Replacements in a minibinder against an acyltransferase

The target is an acyltransferase from an Actinomycetes bacterium.

Target sequence: MWKPTTIFNEQYIHIGENTLIGPDISLSAGMVPGQECITNPVVTIGDRCLIGRGSGIVGHFSIEIGDDVWTGHNVYITDQNHGYEDVSLPISKQSQPERAVKIGSGSWLGYGSVVLPGVTIGEHCVIGANSVVTRDVPSYSVAVGVPARVIKRYINGSWVEVD

Starting binder sequence: SIYIILSSSKNPKEIAKILLEMMQNFLKMMEEFEDDFDDAGGIKKKYKDFSEFYDKKKARYEKLEDEGGSDDDYEDLVEEIIDFLFDVF

The predicted pose of the binder on its target:
Amino acid sequence: MWKPTTIFNEQYIHIGENTLIGPDISLSAGMVPGQECITNPVVTIGDRCLIGRGSGIVGHFSIEIGDDVWTGHNVYITDQNHGYEDVSLPISKQSQPERAVKIGSGSWLGYGSVVLPGVTIGEHCVIGANSVVTRDVPSYSVAVGVPARVIKRYINGSWVEVD
Amino acid sequence: SIYIILSSSKNPKEIAKILLEMMQNFLKMMEEFEDDFDDAGGIKKKYKDFSEFYDKKKARYEKLEDEGGSDDDYEDLVEEIIDFLFDVF
């Protein structure tokens, strides 16, 4: 079994049963290999998930992905803004805002979408392709755009448009 | 293509069955959005392509089961399903 392009600090990463991790992905805990993380696990991916080719799941504090979550190609999920490119300190010592991310079971993230720190996406949500999720998405919602906004909700047995 | 499957099973027939069940469940989710996402690059086309692929591979699985397919046959089926999934998603 070949390893994806970038995986490090696997002791802080949990991946559930029957989950498929695509090629060319970034899957990491912490800023650098060998880092002791303050949380364990830092990244959780549940059962029966599909993580699309080229995606990044880059955790520094807490990323929790439920069961039956499918993503398209090149989806990016992070619990830290700005990365390490903010240069007031050496990259290895850079302090970054870290806010937990949660993606509820049964959600579908369209290709090229981005989930920013501190976001909770509920259960059974659809995130449109190339959307940037900057705020929470309630369960049973469709959100699209940059920034993503909820455009549909499941109400009384059907998906209805919302304003 | 380099990928990771995290499964307790090493039996390719069982893995193929699990993948097909996962695809079936995802198809049920896509069906919920059939009328809600009709756009030009659309979920309807993606649903149709996915559904046709699923039907074909499910039929192949059942034929292998009836004929007593080899582990190699099931491994080929698993590889086809995984290649499709990572080409589509």

Every structure, and every gain, loss or lack of change described here, is computed rather than measured.

1. Does I5T + S8Y + F33M + F50Y improve binding over the starting design? Binder I5 grazes target T19 and L20, S8 hydrogen-bonds to target E17, F33 rests against target V126, V142 and W159, and F50 meets target W70. Prediction: No, a regression, so the starting design stays. Binder T5 gains backbone hydrogen bonds, but Y8 makes no lasting contact, M33 loses target V142 and Y50 only skims target W70. Poorer hydrophobic packing may outweigh the new bonds.

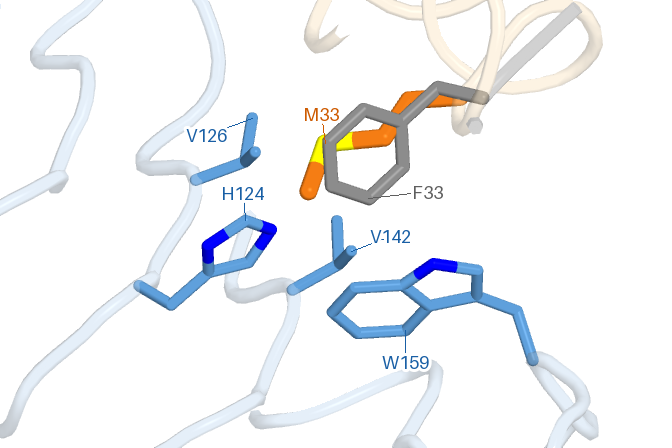
F33M beside target V126, V142 and W159, with the old side chain gray, the new one orange and target residues blue. In every panel, a dashed line is a polar contact in that particular model; some don't hold up in repeat predictions, and the text doesn't count them.

2. Is the interaction likely to be reinforced by M29F + I43F? Binder M29, in helix 1, lies against target S107 and W108, and binder I43 reaches the same tryptophan from helix 2. Prediction: Yes, likely reinforced, and both replacements are carried forward. F29 spans target W108, H124 and V126, F43 keeps the tryptophan contact, and binder E32 gains a hydrogen bond to target W159. Fuller coverage of this largely aromatic patch probably helps, though neither replacement is tested alone.

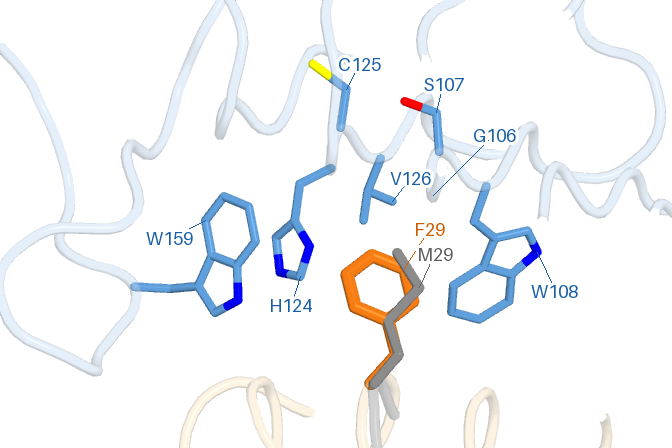
M29F with target W108, H124 and V126.

3. With I2N, is binding tightened or loosened? Binder I2, in the N-terminal loop, only brushes target G22 and P23. Prediction: Seemingly neither, and the replacement is not kept. N2 rests against target P23 and hydrogen-bonds to target T5 and the D24 backbone. These bonds may simply replace ones the same groups would make with water.

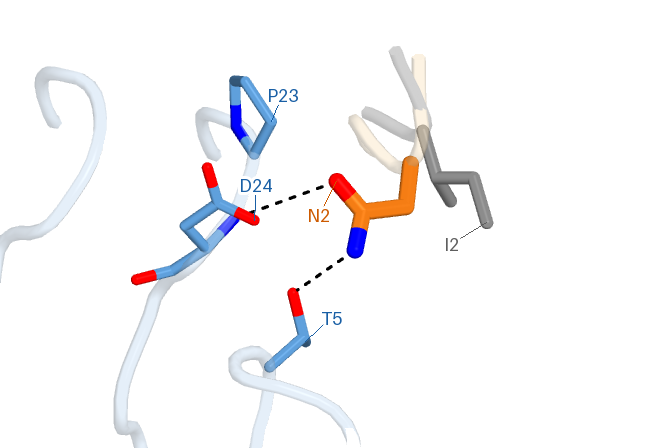
I2N with target T5, P23 and D24.

4. Does L6N + I15Q + D35E + A40L make a better or a worse binder? L6, in the binder's strand, touches target I15 and pairs backbone to backbone with target N18 and T19. The other three, in helix 1, have no lasting target contact. Prediction: A better binder, which becomes the best design so far. N6 keeps the pairing and adds hydrogen bonds to the backbone of target I15 and G16. L40 grazes target V126 and A129, while Q15 and E35 stay clear. An amide satisfying exposed backbone is a plausible reason, but its share is not isolated.

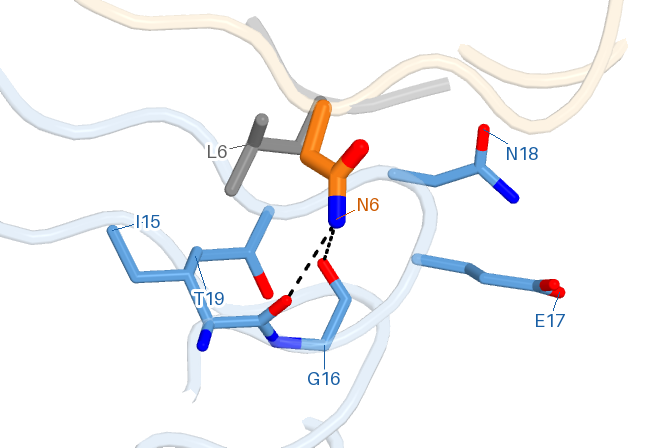
L6N beside the target stretch from I15 to T19.

5. What is the effect of I2N + I5A on binding? Binder I2 lightly touches target T5 and G22 to D24, while I5, in the strand, leans on target L20. Prediction: Neutral, with binding about the same, and neither replacement is kept. N2 again hydrogen-bonds to target T5, but A5 hardly reaches target L20, which binder L19 also loses. The gains and losses may be small or may cancel.

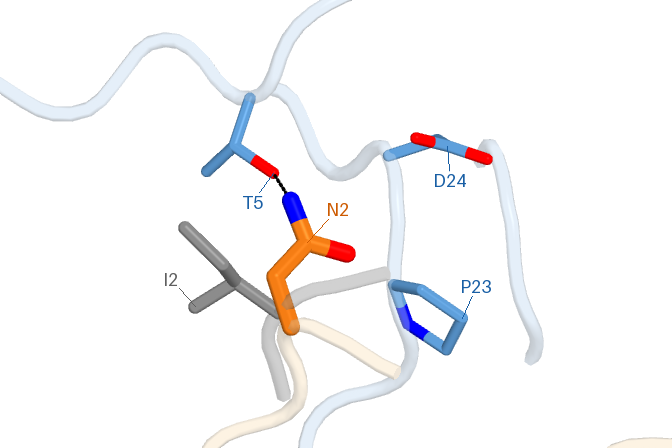
I2N near target T5, P23 and D24.

6. Does Y3I + N6R + F26Y + L40E represent an improvement? Binder Y3 touches target G22, N6 bonds to the backbone of target I15 and G16, F26 in helix 1 lies against target W70 and W108, and L40 skims target V126 and A129. Prediction: No, a large regression, and the set is dropped. I3 meets target P23, R6 loses target G16, and E40 makes no lasting contact. Y26 hydrogen-bonds to target W108 instead of packing there, and binder F89 also loses that tryptophan. Added polarity may disturb the aromatic cluster, and arginine may fit the backbone site less well.

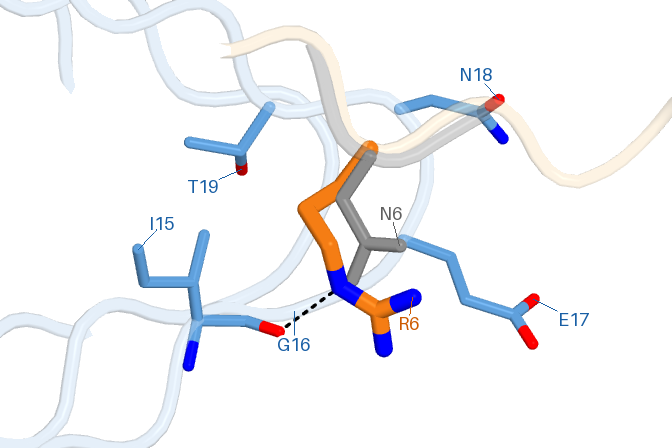
N6R with target I15, G16, N18 and T19.

7. Is the interaction likely to be reinforced by F26Y + E32F + D39H + I82V? Binder F26 sits against target W70 and W108, and E32, further along helix 1, hydrogen-bonds to target H124 and W159. D39 has no stable contact, and I82 brushes target L20. Prediction: No, likely undermined severely, so the best design so far stands. F32 forfeits the hydrogen bonds and only grazes target W159. Y26 keeps its packing and bonds to target W108, while H39 and V82 make only glancing contacts. Losing the glutamate's bonds is a likely cost, although F26Y, shared with trial 6, is also suspect.

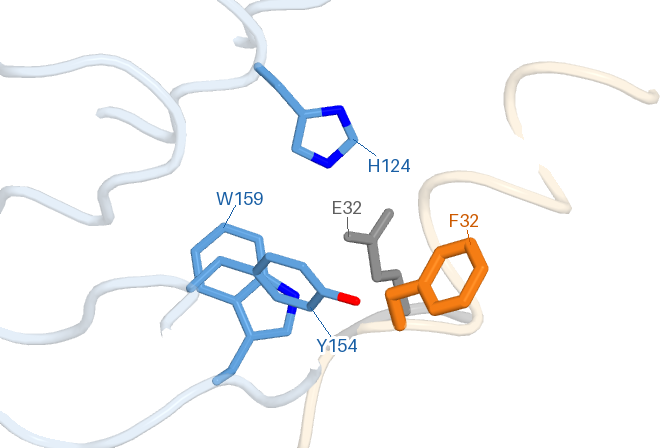
E32F with target H124, Y154 and W159.

8. With D36Q + F43A, is binding tightened or loosened? Binder D36, in helix 1, forms a salt bridge with target K152, and F43 rests on target W108. Prediction: Seemingly neither, and the pair is set aside. Q36 touches the lysine without the charge pairing, and A43 scarcely reaches the tryptophan, which binder M30 now contacts. Neither the salt bridge nor the ring at 43 appears essential, perhaps because M30 partly compensates.

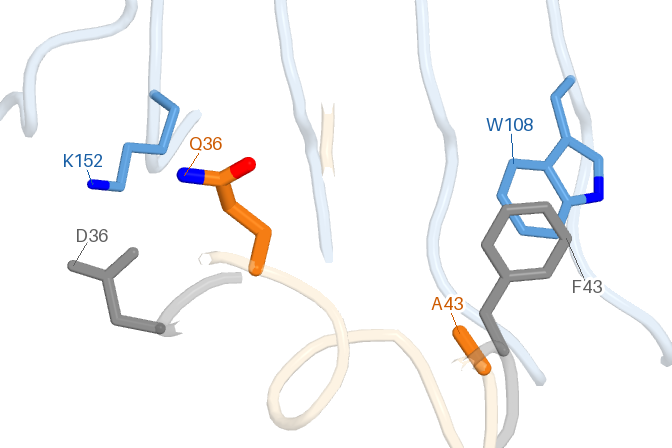
D36Q + F43A with target K152 and W108, the old binder laid onto the new pose.

9. Does F29P + E34Y + F37Y + F43N give a better or a worse binder? Binder F29 covers target W108, H124 and V126, and F43 shares that tryptophan. E34 and F37 have no lasting contact in the best design so far. Prediction: A worse binder, which is discarded. P29 only skims target W108, Y34 and N43 are out of contact, and binder E32 loses its bond to target H124. Y37 does reach the tryptophan. Proline removes a broad packing surface and probably strains helix 1, which could explain the decline.

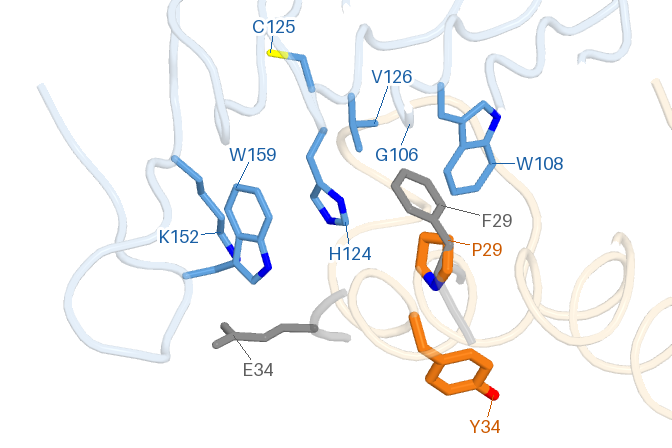
F29P + E34Y with target W108, H124, V126, K152 and W159.

10. How does S1N + E34Q affect binding? Binder S1, at the chain's tip, touches target P23, while E34 has no regular target partner. Prediction: Neutral, with binding essentially unaltered, and neither is kept. Both new residues stay off the target, suggesting that the terminal contact contributes little.

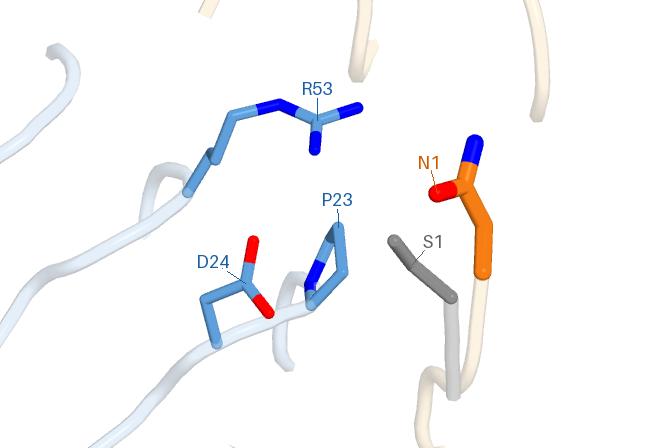
S1N with target P23, D24 and R53.

11. Does D87E represent an improvement in binding? Binder D87, in helix 3, makes no persistent target contact. Prediction: No, binding is neither better nor worse, so D87 stays. E87 just brushes target H73, and the same charge on a slightly longer side chain probably changes little.

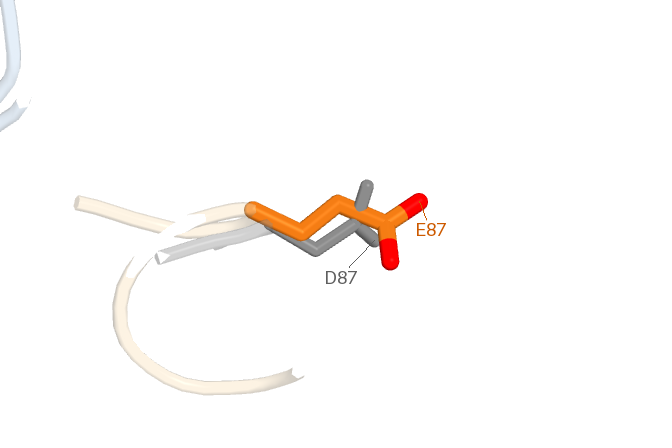
D87E, with no target residue close enough to be drawn.

12. Is the interaction likely to be reinforced by I5Q + F86L? Binder I5 leans on target L20. F86, in helix 3, covers target L20 to P23 and L50, with a backbone hydrogen bond to target R53. Prediction: No, likely left as is, and the pair is not kept. Q5 retains its contact, while L86 loses the ring's packing and makes a backbone bond to target H73 instead. Binder I82 and L85 now meet target L20, and binder D87 forms a salt bridge with target R53, which may offset the loss.

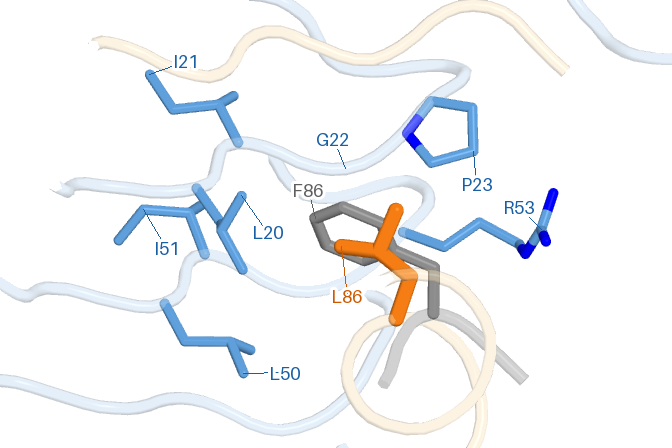
F86L with target L20, I21, G22, P23, L50 and R53.

13. With K46L, is binding tightened or loosened? Binder K46, in helix 2, has no stable contact with the target. Prediction: Tightened, by the look of it, and this becomes the best design so far. L46 settles against target W108, and backbone hydrogen bonds appear between binder L40 and target A129 and between binder D87 and target R53. This lone replacement earns the credit, probably because leucine buries more of the tryptophan's ring than a flexible, charged lysine does.

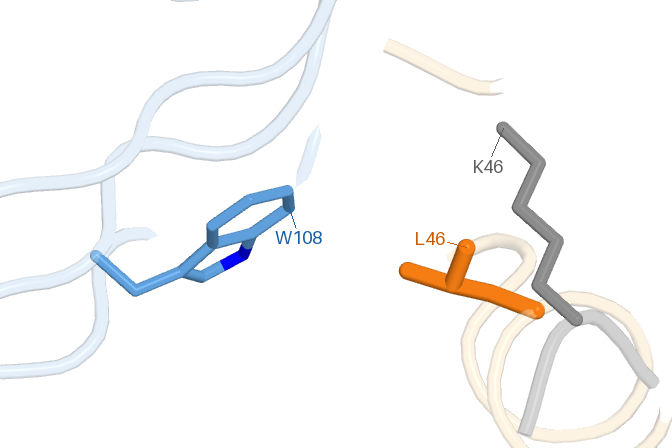
K46L with target W108.

14. Does S7G + F29Y + F33Y + D87N make a better or a worse binder? Binder S7 grazes target N18, F29 covers target W108, H124 and V126, F33 covers target V126, V142 and W159, and D87 has a backbone bond to target R53. Prediction: A much worse binder, and the set is dropped. G7 and N87 keep their partners. Both tyrosines keep their packing and add bonds to the target backbone, Y29 at G106 and C125, and Y33 at H124. However, binder E32 loses its bonds to target H124 and W159. The hydroxyls may displace that glutamate and cost more to bury than their bonds repay.

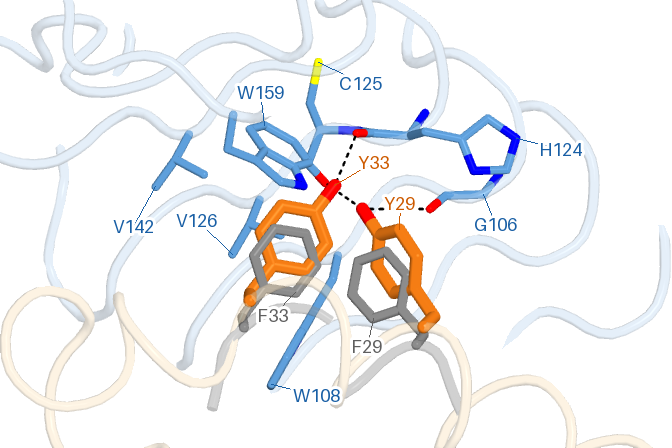
F29Y + F33Y with target G106, W108, H124, C125, V126, V142 and W159.

15. What is the effect of I5L + F29Y + F50D + F89A? Binder I5 brushes target T19 and L20, F29 spans target W108, H124 and V126, F50 meets target W70, and the terminal F89 lies against target L50, W70 and W108. Prediction: Strongly unfavourable, so the best design so far stands. L5 fits against target N18 and L20, but Y29 keeps only target W108, A89 keeps only target L50, and D50 loses contact. Stripping aromatic cover from the target's tryptophans is the likely cost, though the blame cannot be divided.

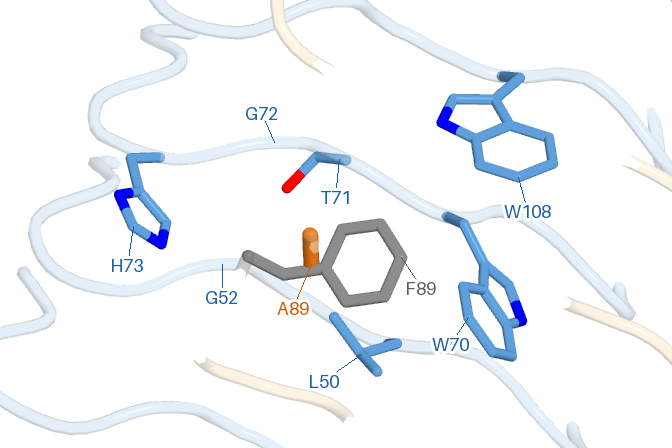
F89A with target L50, W70, H73 and W108.

16. Does N6L + S8R + I82V + F86W represent an improvement? Binder N6 hydrogen-bonds to the backbone of target I15, G16, N18 and T19, and S8 touches target E17 and bonds to target N18. I82 grazes target L20, and F86 covers target L20 to P23 and L50. Prediction: No, a regression, and the set is not kept. L6 touches target L20 but loses the strand pairing, R8 only skims the serine's partners, and V82 loses contact. W86 preserves the phenylalanine's contacts, so disruption around the strand seems the likelier cause.

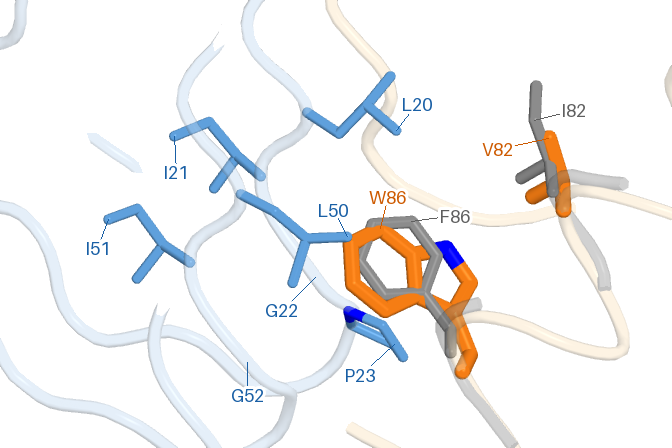
F86W + I82V with target L20, I21, G22, P23 and L50.

The best design overall comes from trial 13 and carries L6N + I15Q + M29F + D35E + A40L + I43F + K46L. It is predicted to bind far better than the start, with a confidently modelled interface.

Final binder sequence: SIYIINSSSKNPKEQAKILLEMMQNFLKFMEEFEEDFDDLGGFKKLYKDFSEFYDKKKARYEKLEDEGGSDDDYEDLVEEIIDFLFDVF

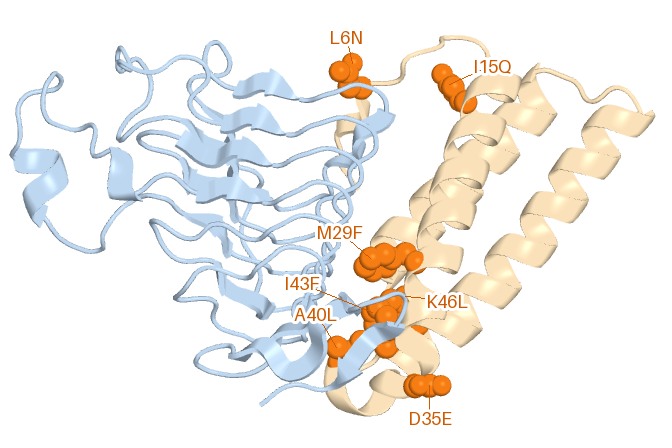
The final complex, with the target pale blue, the binder pale orange and side chains that differ from the start as orange spheres.

The predictions favour a binder that covers target W70, W108 and the patch around V126 with nonpolar side chains: phenylalanine at binder positions 26, 29, 33, 50 and 89, and leucine at 46. They favour polar groups at particular sites, with binder E32 bonding to target H124 and W159, and N6 and S8 securing the paired strand and its adjoining loop along target I15 to T19. Only K46L improves the design in isolation, so the other preferences are inferred from combined replacements. Binder positions 1, 2, 5, 34, 36, 43, 86 and 87 each tolerate at least some change.

The predictions argue against tyrosine at 26, 29 or 33, proline at 29, a hydrophobic ring at 32, bulky residues at 8, arginine at 6, and removing the rings at 50 and 89, all seen only in combinations that fare worse. Extra hydrogen bonds appear to offer little when they come at the expense of existing packing or bonds.